The target is a PIN domain-containing protein from Actinomycetota.

Target sequence: MLSYYLDSSAILKIIFKEDESAALVKFITEPAITSSISRVEVLRTVQRIDPSRVQLAQSELAKINIVEPIPSILTIAENFSHEVTLRSLDAIHVATLIFLSTATGGLITYDKLMAKNAEQLGLRVLAPGTKN

Starting binder, a nanobody (VHH) numbered sequentially along its chain: QVQLQESGGGLVQAGGSLRLSCTTSGRTLGYNIRSWFRQAPGEEREFVGAIHWLANVTDYADSVKGRFTISRDNAKNTFYLQMNSLKTEDTAVYYCAAGKKMLFSNPGYYDYWGQGTQVTVSS

A model of the two together, with the target as the first chain:
């Protein structure tokens, strides 16, 4: 009975209909979890690509449980070994997931670099609807 | 194959300190979670603490928080358990383990185990 953590790439799949979107929506049966930085990433991306979807984006974000990047999470993000090649915002996503640990079923992301680093860290990573 | 070897166990008086070492060798790629468990006679193996080698995150069982500290030395492929303020209930065989999955306290998520080292805390 665990919720999944969605990064901004996963949330964007819900907002912008793509081949993977139906599988993703069907896969998520419990309210998901994300970082508050996802609101910035998602809404700025939607404004840039298709502003007519801003209300849809706000509606989808409202369904997701938000975790703030509290100091404990930021400490995790800043202390990753150099072998972890995540950029700042992605490091905050993965650090949030690590902080939540057993409270989640894993990470849903369509960002290959985030997926690779999260798998290296021993986190469960999913991308529903992808081939291979 | 990953090989783990504990050392540093022994007899110590209550209130004392002891440092355990666990040296890792072999094909360690992906085995970034290192842990300590302990087992007293007639009891199940109990989680003591863990360190994630890449995330630099540690976690401890409530029974040892503030008294035990895990650290590492990457150059020697070794991680340590510093045990302070020891109590007689800390008496157990201590095992180190290595795993890939970020679920520290579940012994089923660790693929490789050392042979154990005895720690005996006398009053």
């Amino acid at each position: 009975m665990l919720s999944y953590y969605l990064d901004s790439s996963a949330i964007l799949k819900i907002i912008f209909k793509e081949d993977e979107s139906a599988a993703l929506v069907k896969f998520i049966t419990e309210p998901a979890i994300t970082s508050s930085i996802s609101r910035v990433e998602v809404l700025r991306t939607v404004q840039r690509i298709d502003p007519s979807r801003v209300q849809l984006a706000q509606s989808e974000l409202a369904k997701i449980n938000i975790v703030e990047p509290i100091p404990s999470i930021l400490t995790i993000a800043e202390n990753f070994s150099h072998e972890v090649t995540l950029r700042s915002l992605d490091a905050i996503h993965v650090a949030t997931l690590i902080f939540l640990s057993t409270a989640t079923g894993g990470l849903i992301t369509y960002d290959k670099l985030m997926a690779k680093n999260a798998e290296q860290l021993g986190l469960r990573v999913l991308a529903p609807g992808t081939k291979n | 194959q990953v090989q783990l070897q504990e050392s540093g166990g022994g007899l110590v008086q209550a209130g004392g300190s002891l440092r355990l070492s666990c040296t890792t060798s072999g094909r360690t790629l992906g085995y970034n979670i290192r842990s300590w468990f302990r087992q007293a006679p007639g009891e199940e193996r109990e989680f003591v603490g863990a360190i994630h080698w890449l995330a630099n995150v540690t976690d401890y069982a409530d029974s040892v928080k503030g008294r035990f500290t895990i650290s590492r030395d990457n150059a020697k492929n070794t991680f340590y358990l510093q045990m302070n303020s020891l109590k007689t209930e800390d008496t157990a065989v201590y095992y180190c383990a290595a795993g890939k999955k970020m679920l520290f306290s579940n012994p089923g998520y660790y693929d490789y185990w050392g042979q154990g080292t005895q720690v005996t805390v006398s009053s």

All structures and binding effects described here are inferred by computation rather than observed in experiments.

## Mutant 1: H52E/L103T

Introduced into the starting binder, which serves as the first reference, H52E/L103T is predicted to be a severe setback for binding. In the reference, His52 of CDR2 rests against target Leu121 and hydrogen-bonds to its backbone, while Leu103 of CDR3 lies against target Thr102. The mutant cannot be placed reliably on the target. A carboxylate beside a hydrophobic residue may be costly, as may the loss of leucine's nonpolar surface, but the two effects cannot be separated. Neither substitution is kept.

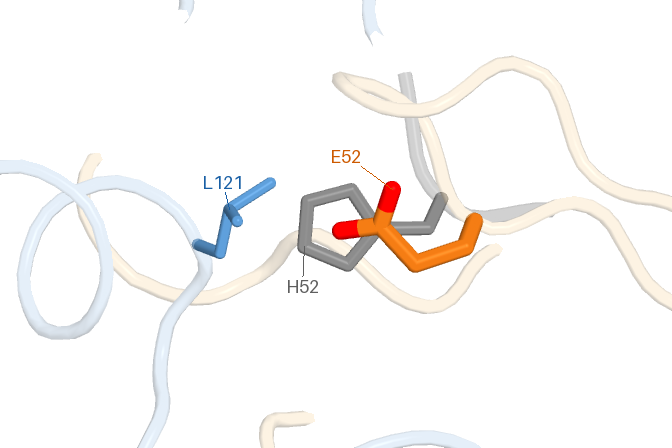
H52E beside target Leu121, with the old side chain in gray, the new one in orange and the target residue in blue. These views use one predicted model apiece and draw its polar contacts as dashes; the text goes by what most predictions agree on, which may be fewer bonds.

## Mutant 2: H52S

The sequence containing H52S is predicted to bind more tightly than the reference. Serine gives up both of the histidine's interactions with target Leu121 and forms no lasting contact of its own. Binder Leu54 also loses touch with target Val84, and binder Leu103 with target Thr102. These losses do not explain the gain, although a small, neutral residue may let neighboring side chains settle more comfortably. This mutant becomes the reference.

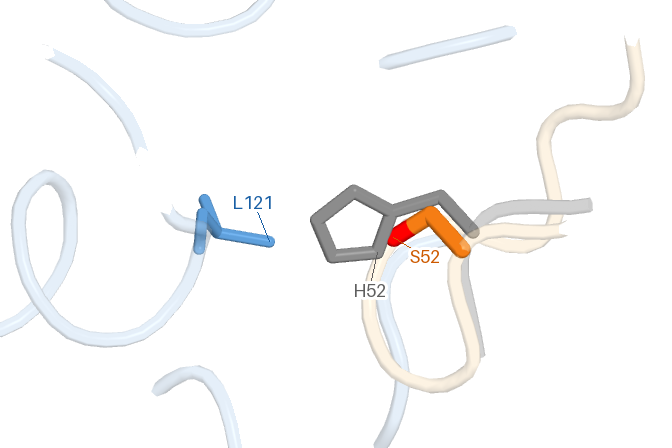
The H52S substitution, drawn with target Leu121.

## Mutant 3: M102F

Predicted affinity for M102F is compromised. Met102 of CDR3 nestles against target Ile98, Gly122 and Leu123 and shares a main-chain hydrogen bond with Gly122. Phenylalanine preserves that bond and the contacts with Ile98 and Leu123, but no longer packs against Gly122. This hydrophobic patch seems to accommodate a slender, flexible side chain better than a rigid ring. The reference keeps Met102.

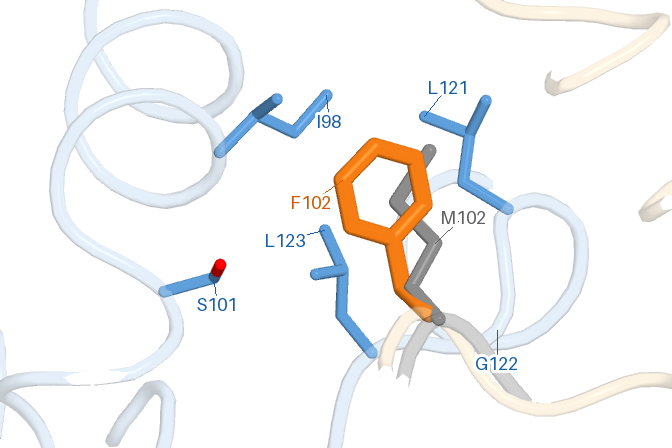
M102F among target Ile98, Ser101, Leu121, Gly122 and Leu123.

## Mutant 4: N32D/L54F

With N32D/L54F, computed binding worsens sharply. In the reference, Asn32 of CDR1 only grazes target Gln120. Leu54 of CDR2 is far more engaged, fitting against target Glu83, Gln120 and Leu121 while its backbone hydrogen-bonds to that of Ser81. No dependable arrangement emerges for the mutant. The ring may be too bulky for leucine's site, and the aspartate's charge may be unwelcome at the interface edge, but neither is tested alone. Both are discarded.

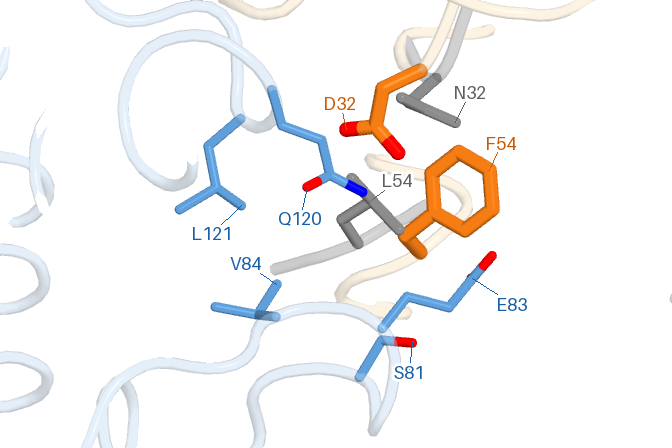
L54F and N32D overlaid on the reference pose, with target Ser81, Glu83, Val84, Gln120 and Leu121.

## Mutant 5: L54R/M102L

The L54R/M102L variant shows much poorer predicted binding. It alters both binder residues that combine side-chain packing with a main-chain hydrogen bond, and its position on the target is uncertain. Arginine could in principle pair with target Glu83, but it also brings a charge near target Leu121. Leucine is hydrophobic, yet may lack methionine's reach toward target Ile98 and Leu123. Either change could be responsible, and the reference stands.

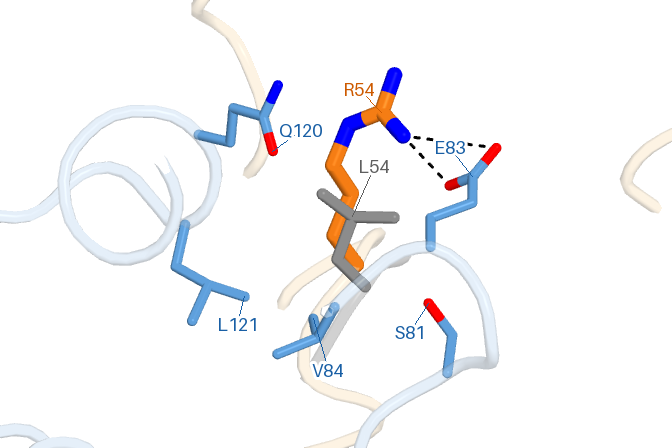
L54R with target Ser81, Glu83, Val84, Gln120 and Leu121.

## Mutant 6: I33D

For binding to the target, I33D is predicted to be highly detrimental. Ile33 of CDR1 makes only glancing contact with target Leu121, yet the aspartate mutant has no well-defined binding mode. Losing so light a contact hardly accounts for the effect. The isoleucine may support the binding loops, or a charge may be poorly tolerated so close to the target leucine. Ile33 is retained.

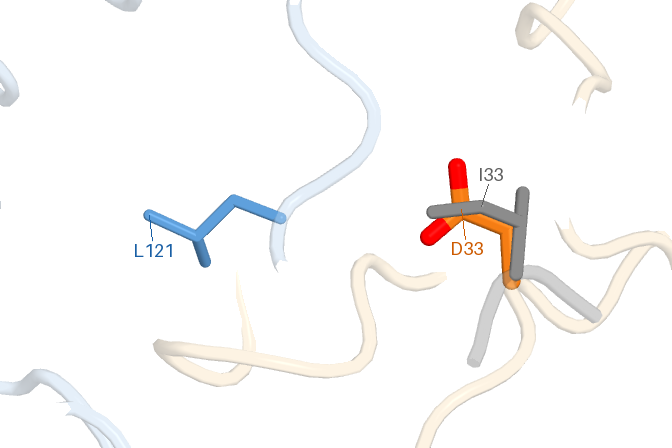
I33D superimposed on the reference pose, near target Leu121.

## Mutant 7: Y109A

Introduced into the reference, Y109A is an improvement for modelled binding. Neither tyrosine nor alanine at this CDR3 position contacts the target consistently. Elsewhere, binder Val57 gains a hydrophobic contact with target Ile98. The benefit is therefore probably indirect, perhaps a shift in how the loops sit once the large ring is gone. The reference now carries H52S/Y109A.

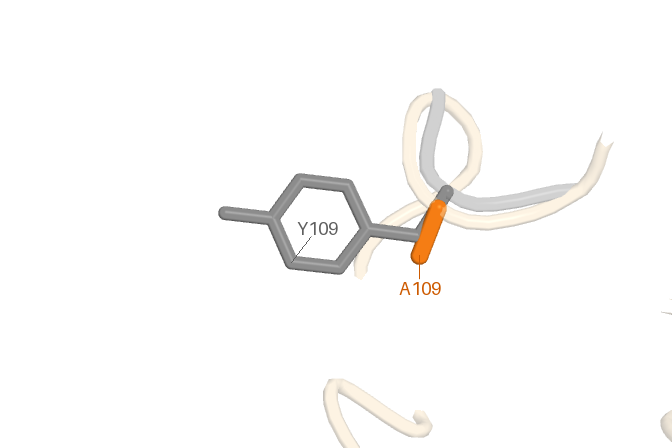
The Y109A substitution, with no target residue near enough to be drawn.

## Mutant 8: K101L

The sequence containing K101L is expected to bind about as tightly as the reference. Lys101 of CDR3 merely brushes target Gly122, and leucine does the same. With so little target surface within reach, neither the positive charge nor a hydrophobic replacement appears to matter much. The substitution is not carried forward.

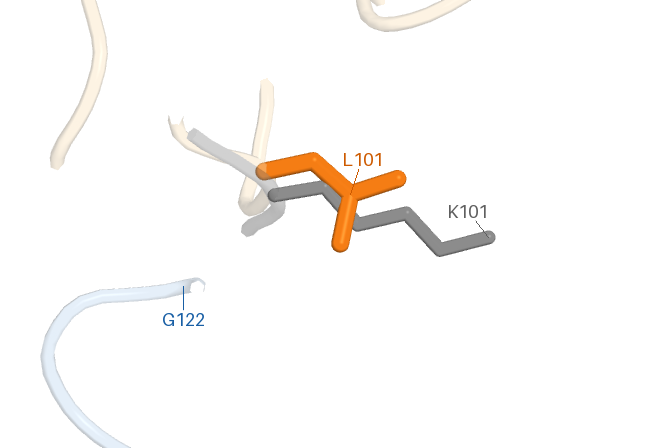
K101L next to target Gly122.

## Mutant 9: A55R/V57K

Computed affinity for A55R/V57K is severely compromised. In the reference, these CDR2 residues cover a nonpolar surface, with Ala55 against target Phe80 and Val57 against target Ile76 and Ile98. The mutant finds no convincing placement. Two long, charged side chains are plausibly a poor match for a surface that accepts small hydrophobic ones, although the share of each is unknown. The reference is unchanged.

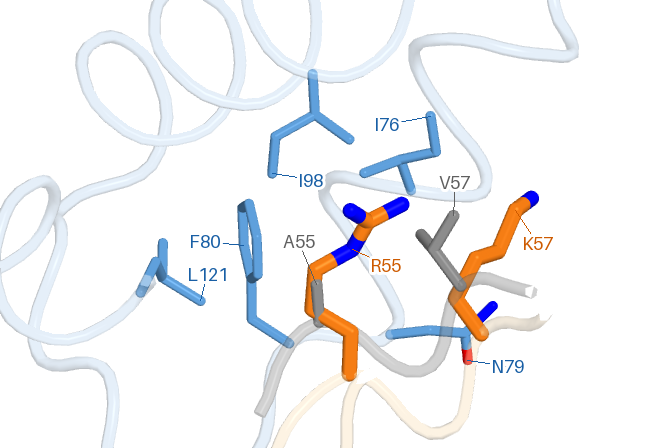
A55R and V57K laid onto the reference pose, with target Ile76, Asn79, Phe80, Ile98 and Leu121.

## Mutant 10: N32Y/M102V

With N32Y/M102V, predicted binding worsens greatly. Binder Asn32 lies at the margin of target Gln120, whereas binder Met102 spans target Ile98, Leu121 and Leu123 in the current reference. The mutant complex is too uncertain for contacts to be assigned. Valine may be too short to cover the methionine's patch, and tyrosine may crowd the edge of the interface. The pair does not distinguish these possibilities, and it is dropped.

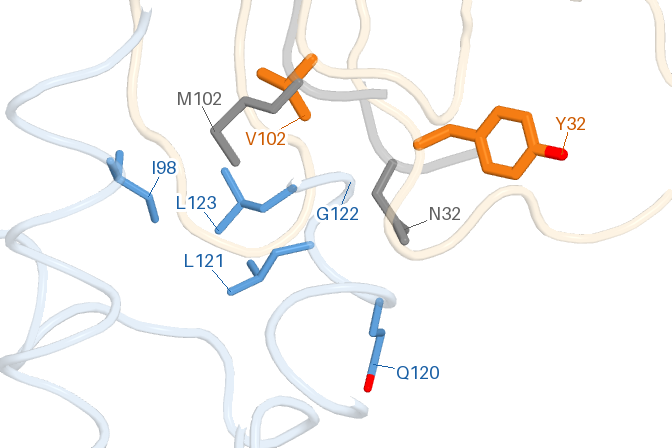
M102V and N32Y overlaid on the reference pose, with target Ile98, Gln120, Leu121, Gly122 and Leu123.

## Mutant 11: L54V

The L54V variant shows far poorer modelled binding. The contacts of binder Leu54 with target Ser81, Glu83, Gln120 and Leu121 give way to an unresolved interface. Valine is still hydrophobic, but it is shorter and branches at the β-carbon. It may thus underfill the site and disturb the backbone geometry needed for the hydrogen bond to Ser81. Leu54 stays.

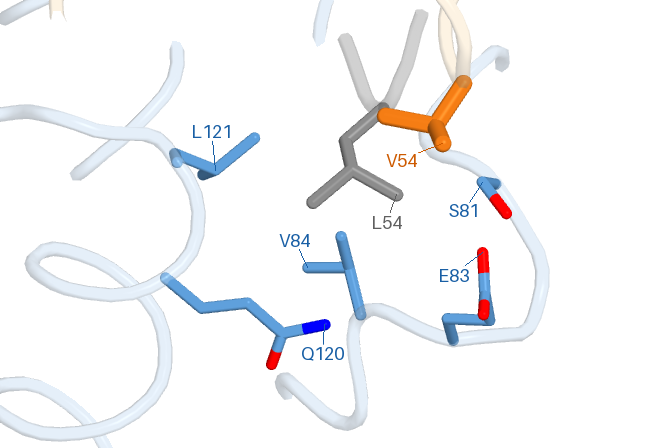
L54V superimposed on the reference pose, with target Ser81, Glu83, Val84, Gln120 and Leu121.

## Mutant 12: N56F

For predicted binding, N56F is roughly neutral. Asn56 of CDR2 leans on target Asn79 and hydrogen-bonds to its backbone. Phenylalanine loses both interactions and lies against target Ser81 instead. The new packing may offset the lost bond, or the position may simply contribute little. The reference keeps Asn56.

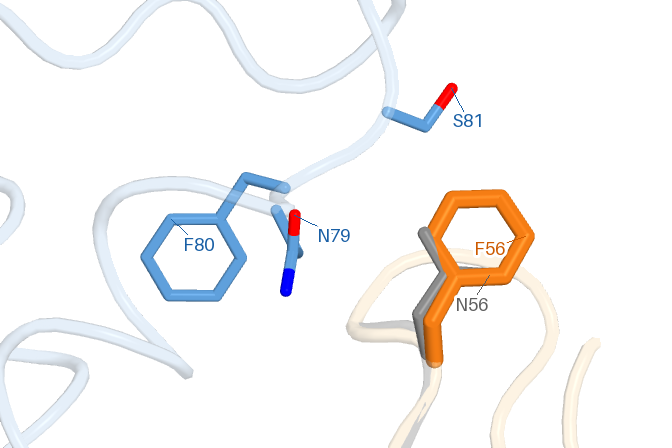
N56F alongside target Asn79, Phe80 and Ser81.

## Mutant 13: L54I

Introduced into the reference, L54I is a major setback for computed binding. Isoleucine matches leucine in size and closely resembles it in hydrophobicity, yet the fit against target Glu83, Gln120 and Leu121 is no longer reliably recovered. Because the two residues differ in where they branch, the result points to side-chain shape as a requirement here. The substitution is rejected.

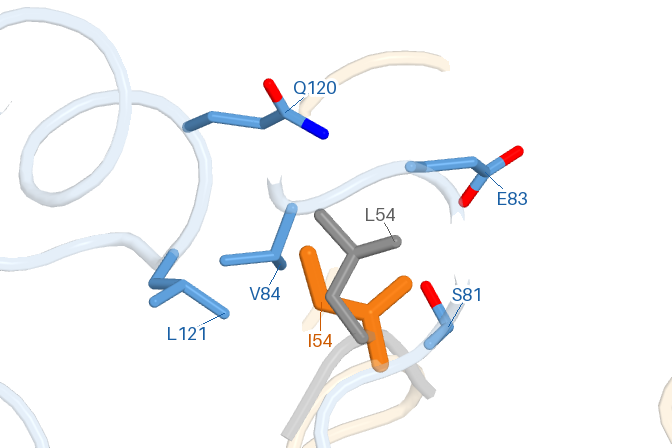
L54I laid onto the reference pose, with target Ser81, Glu83, Val84, Gln120 and Leu121.

## Mutant 14: L54A

The sequence containing L54A is predicted to bind much more loosely. Alanine removes most of the side chain that meets target Glu83, Gln120 and Leu121, and the binder's orientation becomes uncertain. Its backbone could still hydrogen-bond to target Ser81, which suggests that this bond is insufficient without the accompanying packing. The reference stands.

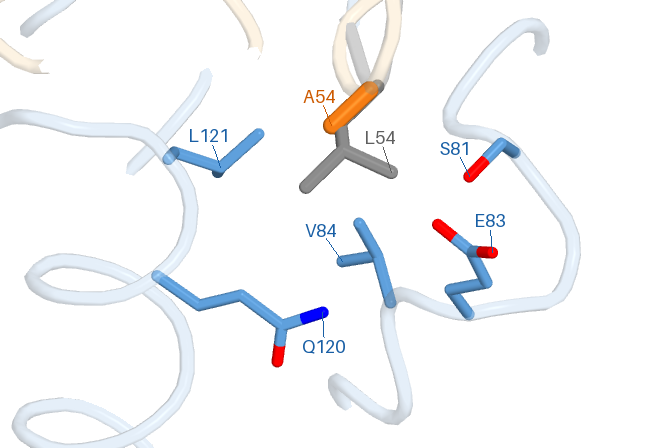
L54A overlaid on the reference pose, with target Ser81, Glu83, Val84, Gln120 and Leu121.

## Mutant 15: L54M

Expected affinity for L54M is compromised, though less than for the preceding replacements of Leu54. Methionine retains the main-chain bond to target Ser81 and the packing against Glu83, Gln120 and Leu121, and it also reaches target Val84. Binder Asn32 gains a hydrogen bond to the backbone of target Gln120. These added contacts do not explain the decline. Methionine may adapt to the site while filling it less snugly, or pay more for being held still. It is not adopted.

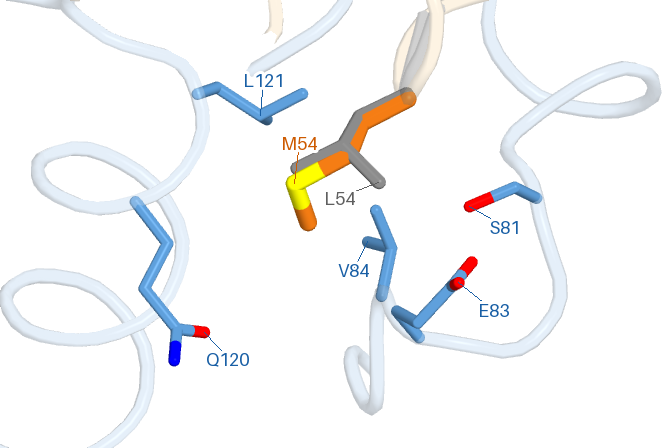
L54M among target Ser81, Glu83, Val84, Gln120 and Leu121.

## Mutant 16: A55N/K100Y

With A55N/K100Y, modelled binding worsens drastically. In the reference, binder Ala55 sits against target Phe80, and Lys100 of CDR3 skims target Leu121 and Gly122. No trustworthy complex is obtained for the mutant. A larger, polar residue facing Phe80 is a feature shared with mutant 9, but position 55 is never changed alone, so the tyrosine could equally be responsible. Neither substitution is kept.

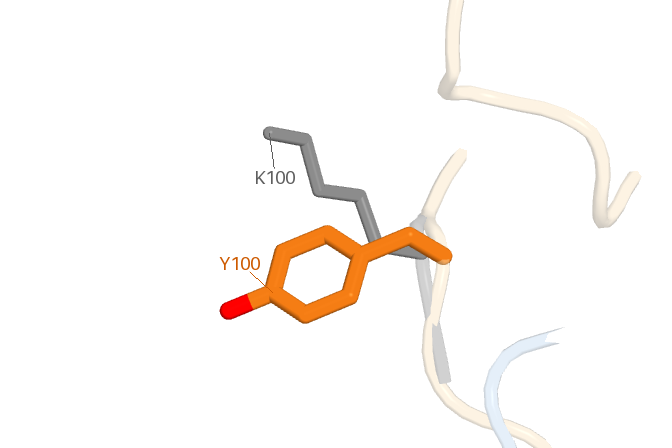
K100Y superimposed on the reference pose, with no target residue close enough to be drawn.

## Mutant 17: L54T

The L54T variant shows much poorer computed binding. Whereas binder Leu54 is seated among target Glu83, Gln120 and Leu121, the threonine mutant has no clear position on the target. Threonine shares valine's short, β-branched shape, and its hydroxyl apparently offers no compensation despite the polar target residues nearby. The reference retains Leu54.

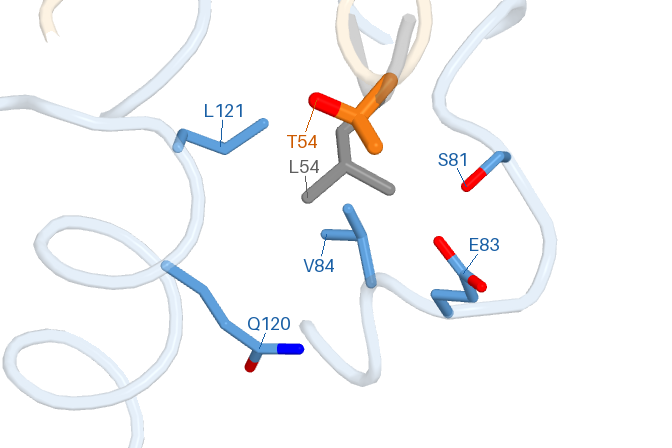
L54T laid onto the reference pose, with target Ser81, Glu83, Val84, Gln120 and Leu121.

## Mutant 18: L29S/W53Y

For binding to the target, L29S/W53Y is predicted to be beneficial. Position 29 of CDR1 has no persistent target contact as either leucine or serine, and position 53 of CDR2 only grazes target Ser81 as either tryptophan or tyrosine. Binder Val57 loses its contact with target Ile98. The contacts thus leave the gain unexplained. A smaller aromatic next to binder Leu54 or a more polar CDR1 might favor the bound loop conformation, but neither substitution can be credited alone. Both are carried forward.

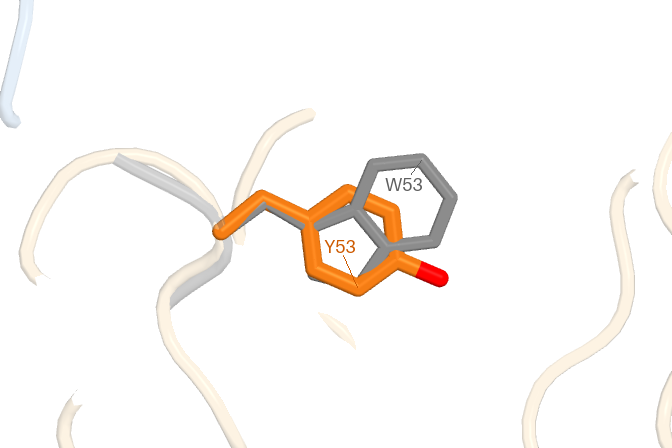
The W53Y substitution, with no target residue near enough to be shown.

## Final design and target preferences

The best design overall carries L29S/H52S/W53Y/Y109A. It is predicted to bind far better than the starting nanobody, and its interface is modelled with confidence.

Final sequence: QVQLQESGGGLVQAGGSLRLSCTTSGRTSGYNIRSWFRQAPGEEREFVGAISYLANVTDYADSVKGRFTISRDNAKNTFYLQMNSLKTEDTAVYYCAAGKKMLFSNPGAYDYWGQGTQVTVSS

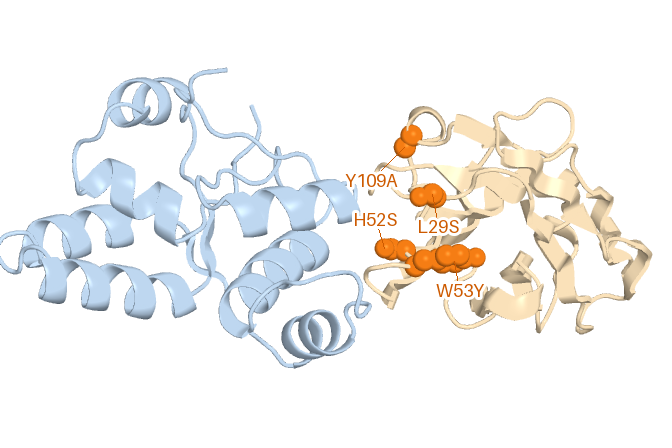
The whole final complex, with the target in pale blue, the binder in pale orange and the side chains that differ from the start as orange spheres.

The predictions favor an interface carried by binder positions 54 and 102. Position 54 calls for leucine, which fits against target Glu83, Gln120 and Leu121 and forms a main-chain hydrogen bond with Ser81. Methionine is worse there, and alanine and the β-branched residues are far worse. Position 102 favors methionine, which covers target Ile98, Leu121 and Leu123 and pairs with the backbone of Gly122. Phenylalanine is inferior, while leucine and valine appear only in unfavorable double mutants.

In support, the small nonpolar Ala55 and Val57 of the binder meet target Phe80 and Ile76, respectively. Binder Asn56 hydrogen-bonds to the backbone of target Asn79, although phenylalanine serves about equally well. The predicted gains all come with smaller side chains at positions that end up with little or no target contact, and additional contacts do not by themselves signal a better design.

The predictions therefore favor preserving binder Leu54, Ala55, Val57 and Met102 while adjusting the residues around them. They argue against reshaping position 54, placing a phenyl ring at 102 or introducing aspartate at 33. Less certainly, because the evidence comes from paired substitutions, they also disfavor glutamate at 52 and larger polar or charged side chains at 55 and 57.